Biochemist: An arginine in a loop of the target lies at one end of this site, with several binder residues gathered around it. The target is a TetR/AcrR family transcriptional regulator from Flavobacterium.

Its sequence is: MKLKIELSIFQLAIINELIADNLPIMSRGLLKSEKSAFYLMSQVADKLLKKAIDKRVSDKKFKISLQYYEAFALHQFLLTFIDYTETDNRRITRDIIGIINQKLA

The starting design, an 87-residue minibinder, is: NDDLTDDERRARNLRILRRYTRQYVRRVRRRGRPVSARGLISIMIGHGAPNPADVVDEAVGPEVRALMSPESLAALQRIIDELRAKE

Backbone model:
Amino acid sequence: MKLKIELSIFQLAIINELIADNLPIMSRGLLKSEKSAFYLMSQVADKLLKKAIDKRVSDKKFKISLQYYEAFALHQFLLTFIDYTETDNRRITRDIIGIINQKLA
Amino acid sequence: NDDLTDDERRARNLRILRRYTRQYVRRVRRRGRPVSARGLISIMIGHGAPNPADVVDEAVGPEVRALMSPESLAALQRIIDELRAKE
Repeated sequence: MKLKIELSIFQLAIINELIADNLPIMSRGLLKSEKSAFYLMSQVADKLLKKAIDKRVSDKKFKISLQYYEAFALHQFLLTFIDYTETDNRRITRDIIGIINQKLA
Repeated sequence: NDDLTDDERRARNLRILRRYTRQYVRRVRRRGRPVSARGLISIMIGHGAPNPADVVDEAVGPEVRALMSPESLAALQRIIDELRAKE
């Protein structure tokens, strides 16, 4: 089941920044139960970076196609790391969490 | 337009990108994390107007590159080349 998440390039860049800052930390000392989430989130991270490069000059929102399990992994990642976001980006990140949450419902 | 010449706009944009890359580098170093190509590119895409690949390339100065592993430098170069190809 695929979900379409509509974002601006600025929203996507904030997500990619949070991933770049925090996903490498997840790779250290992983428990068995955490390994699948890390590798899934790495797959999502690669997809989102490629999308940002492809859409970097776009002045319109665009759709990102994610499998349900990819959207769920992203949603959980953002919930886990939102407090490490800079204050100005925290509101935007919270809005993105809400967008994804509505699609997962 | 914003009344700047093309050269003045380029210089302003480069100055802005350098400020954000320095802030990113400071943050990741404080947290004991490596400087990553993904992080640098994400910061530069997320701040300001779309910049040409040569401005993005120049914004990552030698002091930042010195902090990056050979793998990270290669990844940075591949992303910059991809940006250039899409222009």

How do they meet?

Structural biologist: Every structure and binding outcome here is computed, with no measurement behind it. That arginine is Arg56. Nearby, the target presents nonpolar Ile9, Leu49, Ala52 and Ile53 to the binder's second and fifth helices. Its acidic Glu17, Asp21 and Glu86 face the binder's first helix. Each step modifies the parent, meaning the best design so far.

Biochemist: The first substitution is Ser42 to Gln, in the binder's second helix. The serine rests against target Asn16 and Glu17. What happens?

Structural biologist: It is predicted to weaken binding greatly, and no reliable bound arrangement emerges. Glutamine may need more room than the serine's spot allows.

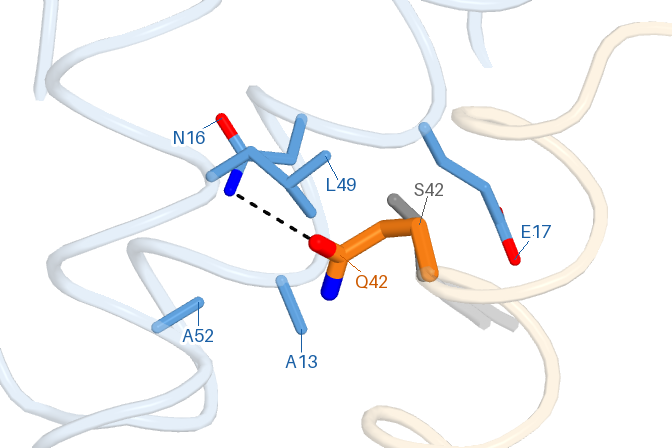
Binder Ser42 to Gln, with the old side chain gray, the new one orange, and target residues including Asn16, Glu17 and Leu49 blue. Each close-up shows one of several predicted models, with close polar atoms joined by dashes; the description keeps to bonds found in a majority of the models.

Biochemist: What about Gly32 to Asp? That binder loop residue only grazes target Arg28.

Structural biologist: Predicted affinity is essentially unchanged, so the parent stays. Aspartate could in principle pair with arginine, but this one finds no lasting partner on the target.

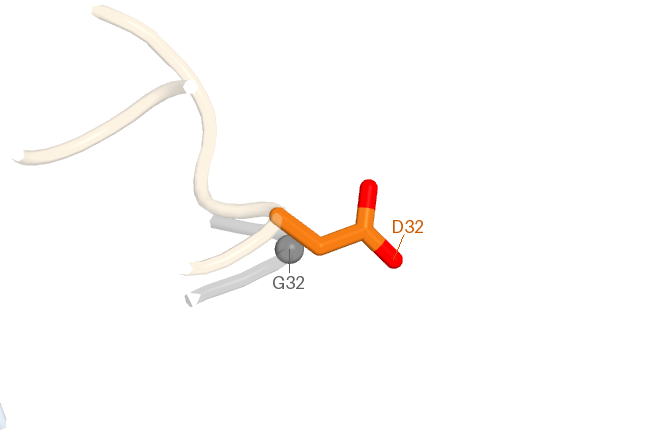
Binder Gly32 to Asp, with no target residue near enough to draw.

Biochemist: Ile45, in the binder's second helix, sits against target Ile9, Ala52 and Arg56. How does Ile45 to Asp fare?

Structural biologist: The variant is predicted to bind more weakly, and its placement is uncertain. Burying a carboxylate among nonpolar groups probably costs more than any attraction to Arg56 repays.

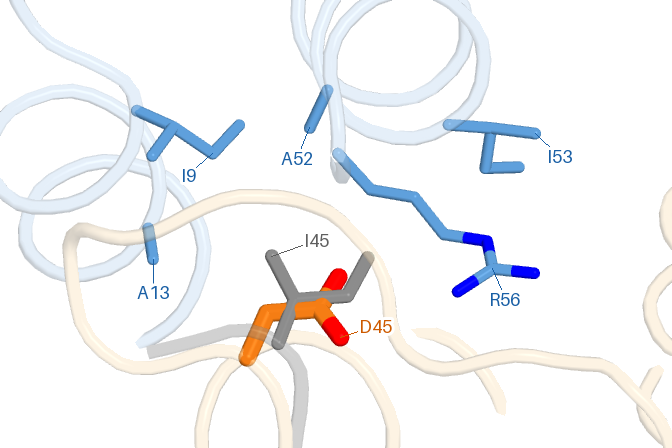
Binder Ile45 to Asp, laid onto the parent's pose, near target Ile9, Ala52 and Arg56.

Biochemist: In the binder's first helix, Arg27 forms salt bridges with target Glu17, Asp21 and Glu86. And Arg27 to His?

Structural biologist: Predicted affinity decreases sharply, with no trustworthy complex to inspect. Histidine is shorter and mostly neutral, so it likely cannot engage that acidic cluster as arginine does.

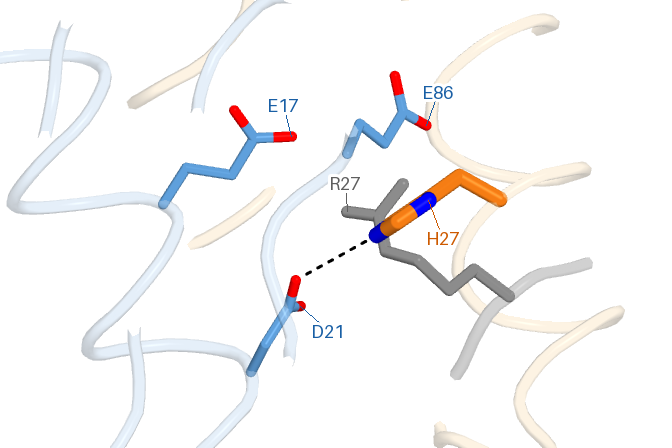
Binder Arg27 to His, with target Glu17, Asp21 and Glu86.

Biochemist: Next is Arg38 to Leu, in the second helix. This arginine lies against target Ala20 and Leu49 and pairs with Asp46.

Structural biologist: That is predicted to diminish binding severely, leaving the binder without a well-defined position. Leucine might mimic arginine's hydrocarbon stem, but it has no charged tip for Asp46, which may explain the loss.

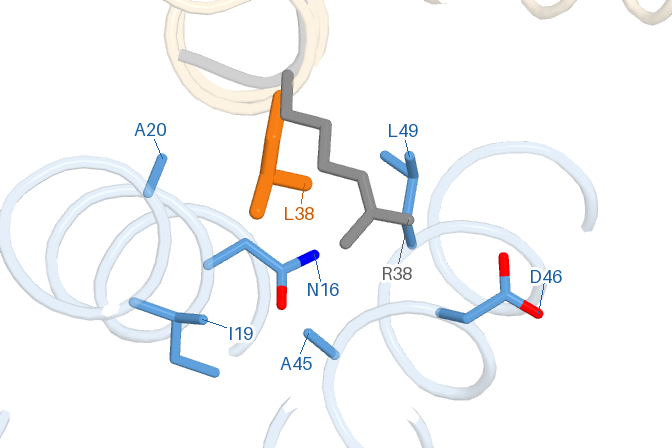
Binder Arg38 to Leu, near target Ala20, Asp46 and Leu49.

Biochemist: Back at the serine beside target Asn16 and Glu17, what does Ser42 to Ile do?

Structural biologist: This design is predicted to bind far more weakly. Its new contacts cannot be read with confidence, but a branched, bulkier side chain plausibly holds the helices apart.

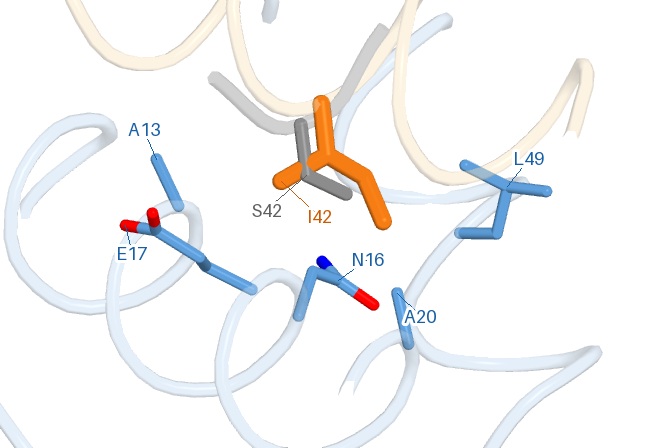
Binder Ser42 to Ile, near target Ala13, Asn16 and Glu17.

Biochemist: And Ser42 to Asp, with those same neighbours?

Structural biologist: Again predicted affinity decreases steeply, and the docking is unresolved. Even aspartate is larger than serine, and repulsion from target Glu17 could add to the crowding.

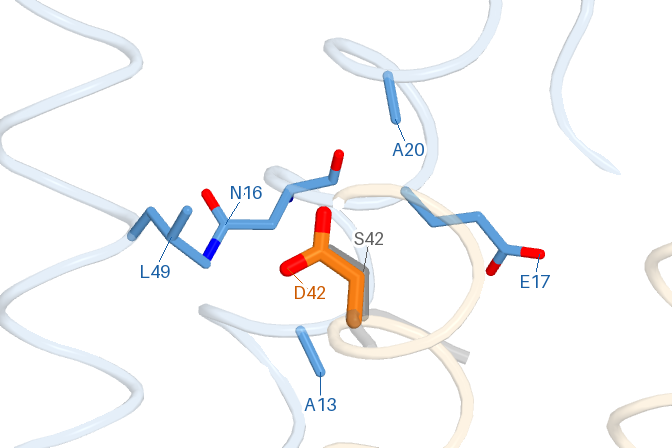
Binder Ser42 to Asp, near target Asn16, Glu17 and Ala20.

Biochemist: Asn51, in a binder loop, makes a backbone hydrogen bond to target Arg56. What comes of Asn51 to Leu?

Structural biologist: It is predicted to strengthen binding greatly, and this variant becomes the parent. Leu51 leans on Arg56, probably exploiting the nonpolar part of that long side chain. Elsewhere, binder Arg31 gains a salt bridge to target Glu86, while binder Ile43, Pro50 and Glu82 lose their packing with target Glu17, Val57 and Ile53, respectively. Some of the benefit may therefore come from the interface resettling.

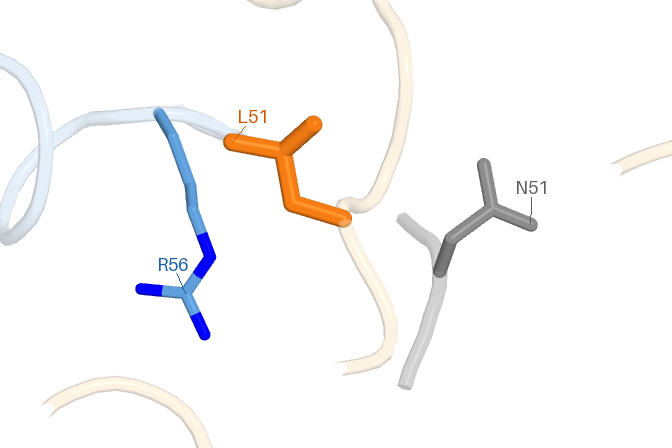
Binder Asn51 to Leu beside target Arg56, with the old binder laid onto the new pose.

Biochemist: In this parent, binder Arg27 bridges to target Glu17 and Asp21 and lies against Glu86. What about Arg27 to Asn?

Structural biologist: The substitution is predicted to weaken binding. Asn27 merely brushes Glu86, and binder Arg33 loses its hydrogen bond to the Asp21 backbone. Binder Ile79 and Lys86 pick up packing with target Leu49 and Ile53, apparently too little to replace the salt bridges.

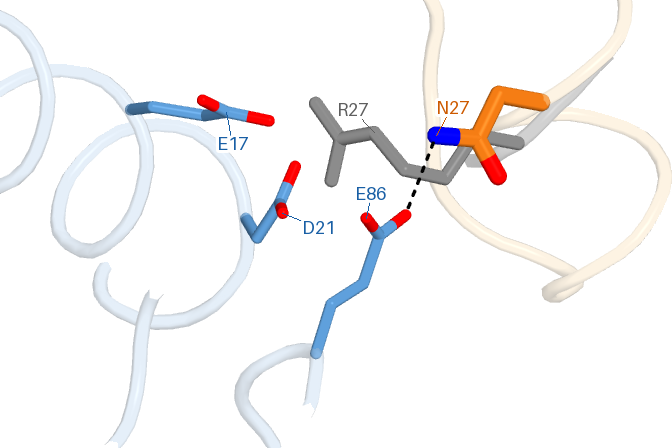
Binder Arg27 to Asn, with target Glu17, Asp21 and Glu86.

Biochemist: And Arg27 to His, facing the same acids, now that Leu51 is present?

Structural biologist: It is predicted to bind much more weakly than the parent. His27 hydrogen-bonds to target Glu86, but the bridges to Glu17 and Asp21 vanish, as does binder Arg31's bridge to Glu86, although the fifth helix gains some packing. Lost charge and reach fit every result at this position. The contacts don't clearly explain why histidine costs more than asparagine.

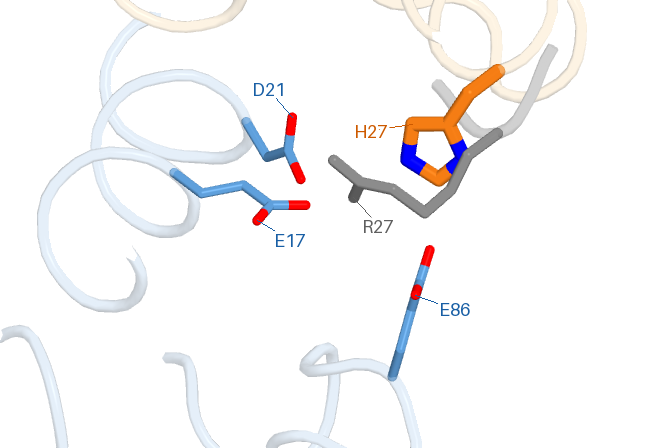
Binder Arg27 to His, beside target Glu17, Asp21 and Glu86.

Biochemist: Lys86, in the binder's fifth helix, forms a salt bridge with target Asp54 and sits near the likewise positive Arg56. How does Lys86 to Gln turn out?

Structural biologist: Predicted affinity increases, and Gln86 joins Leu51 in the parent. The glutamine hydrogen-bonds to both Asp54 and Arg56. A neutral amide can donate and accept hydrogen bonds, so it likely suits these opposite charges better than lysine, which attracts one and repels the other.

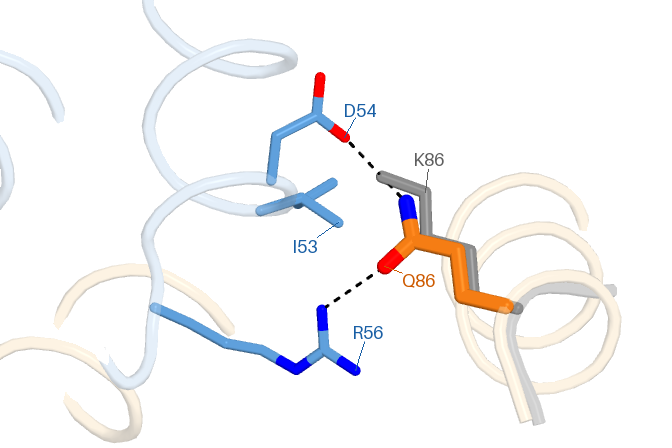
Binder Lys86 to Gln, with target Ile53, Asp54 and Arg56.

Biochemist: Binder Leu51 rests on target Arg56. Does Leu51 to Val change anything?

Structural biologist: Predicted affinity holds about level, and leucine is retained. Valine also nestles against Arg56, suggesting that either aliphatic side chain supplies enough surface.

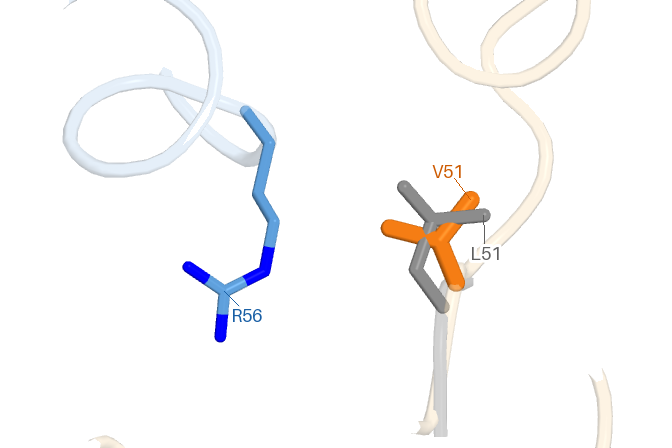
Binder Leu51 to Val, with target Arg56.

Biochemist: The next step is Ser42 to Tyr, where the serine still touches target Asn16 and Glu17.

Structural biologist: That is predicted to diminish binding drastically, and no dependable binding mode appears. Amide, aliphatic, acidic and aromatic replacements all fare poorly here, which points to size as the common problem.

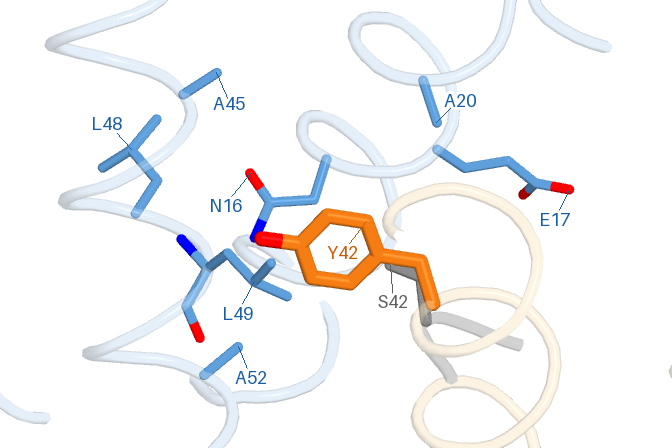
Binder Ser42 to Tyr, near target Asn16, Glu17, Leu48 and Leu49.

Biochemist: What about Leu83 to Gln? This leucine in the binder's fifth helix lies against target Arg56.

Structural biologist: Predicted affinity decreases by a wide margin. Gln83 leaves Arg56 and only skims target Ile53. Binder Glu82 loses a salt bridge to target Lys50, and binder Gln86 its hydrogen bond to Asp54. Glu82 also moves clear of the negative Asp54, and binder Arg33 gains a hydrogen bond to target Asn22, but neither seems to compensate. The leucine probably seats this helix so that its polar neighbours can engage.

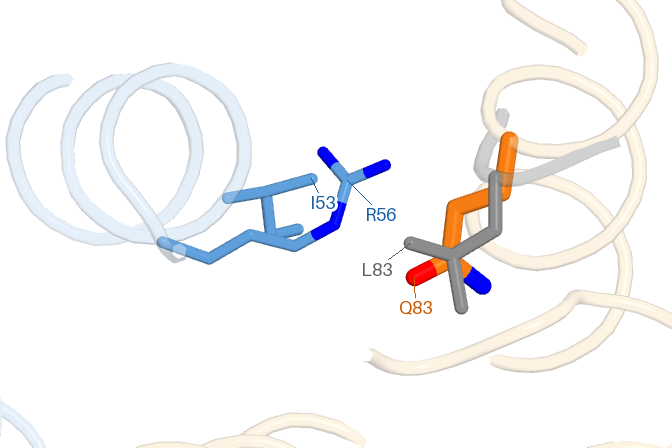
Binder Leu83 to Gln, with target Ile53 and Arg56.

Biochemist: Arg33, in a binder loop, contacts target Ile25. What follows from Arg33 to Thr?

Structural biologist: The variant is predicted to bind about as tightly as the parent, which is kept. Threonine preserves the Ile25 contact, so the charge seems dispensable. Binder Arg31 and Pro50 gain hydrogen bonds to target Asn22 and Arg56, while Arg31 loses its bridge to target Glu86 and binder Arg38 its packing with target Asn16. These shifts may cancel out.

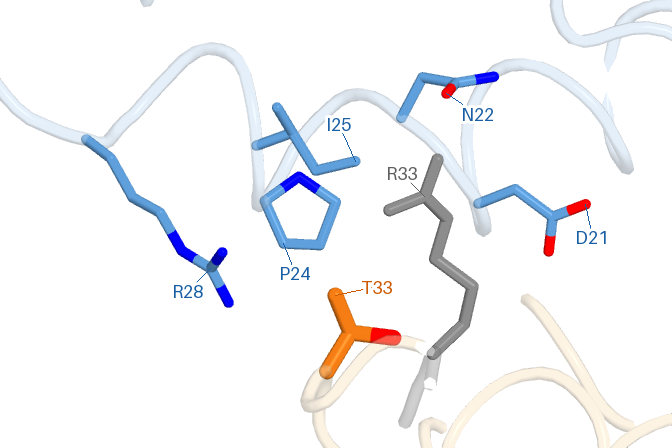
Binder Arg33 to Thr, near target Asp21, Asn22 and Ile25.

Biochemist: Ile43, in the binder's second helix, makes only glancing contact with target Glu17. And Ile43 to Tyr?

Structural biologist: It is predicted to boost binding substantially, so Tyr43 is carried forward. The tyrosine lies against Glu17, and its longer, flat side chain likely covers surface that isoleucine hardly reaches. Binder Arg33 also gains a hydrogen bond to target Asn22, and binder Glu82 settles against target Lys50, while binder Arg38 gives up contacts with target Asn16 and Ile19.

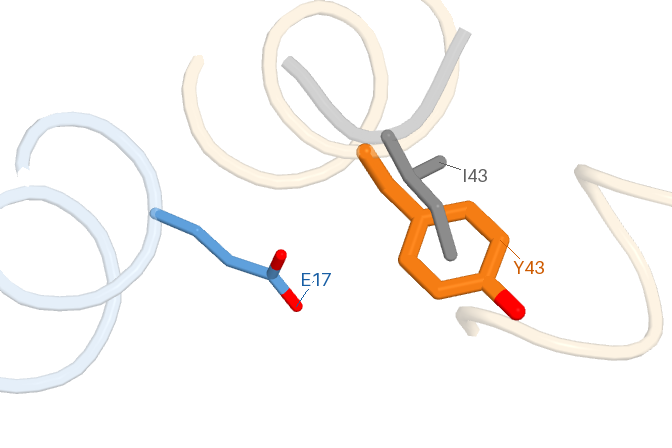
Binder Ile43 to Tyr, with target Glu17.

Biochemist: Tyr24, in the binder's first helix, just reaches target Glu17 and Asp21. What does Tyr24 to Phe do?

Structural biologist: Predicted affinity scarcely moves, and the tyrosine stays. Phe24 has no consistent target contact, and binder Arg31 loses its bridge to target Glu86. The hydroxyl apparently contributes little.

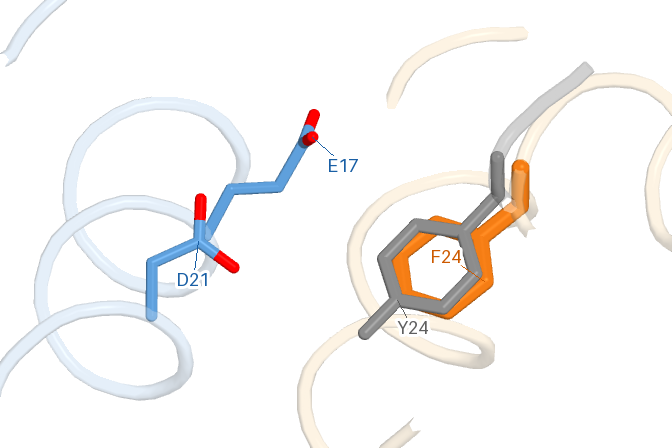
Binder Tyr24 to Phe, with target Glu17 and Asp21.

Biochemist: Which design comes out best overall?

Structural biologist: The one combining Asn51 to Leu, Lys86 to Gln and Ile43 to Tyr. It is predicted to bind far more tightly than the start, with a confidently modelled interface.

Its sequence is: NDDLTDDERRARNLRILRRYTRQYVRRVRRRGRPVSARGLISYMIGHGAPLPADVVDEAVGPEVRALMSPESLAALQRIIDELRAQE

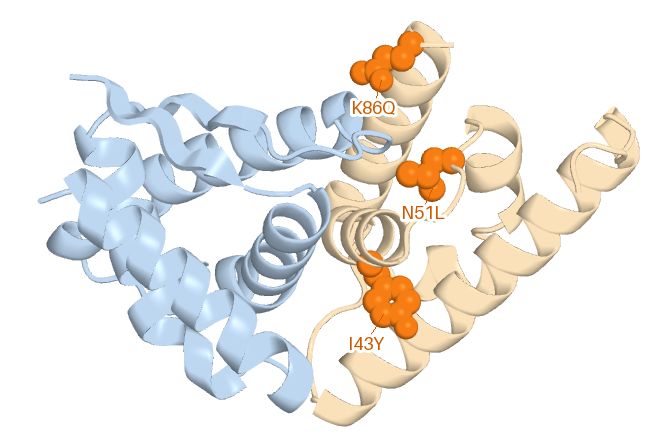
The whole final complex, with the target pale blue, the binder pale orange, and side chains that differ from the start as orange spheres.

Biochemist: So what does this target want from a binder?

Structural biologist: The predictions favor long, positive side chains opposite its acids: binder Arg27 at the cluster around target Glu17 and Glu86, and binder Arg38 at target Asp46. In the binder's second helix they favor a small serine at 42, with a tyrosine next door at 43 to cover Glu17. Around target Arg56, they favor nonpolar packing from binder Ile45, Leu83 and leucine or valine at 51, plus a neutral Gln86 linking target Asp54 and Arg56.

Binder positions 24, 32 and 33 tolerate the substitutions tried. The predictions argue against enlarging Ser42, replacing Arg27 or Arg38 with shorter, uncharged residues, and putting polar or charged groups in place of Ile45 or Leu83.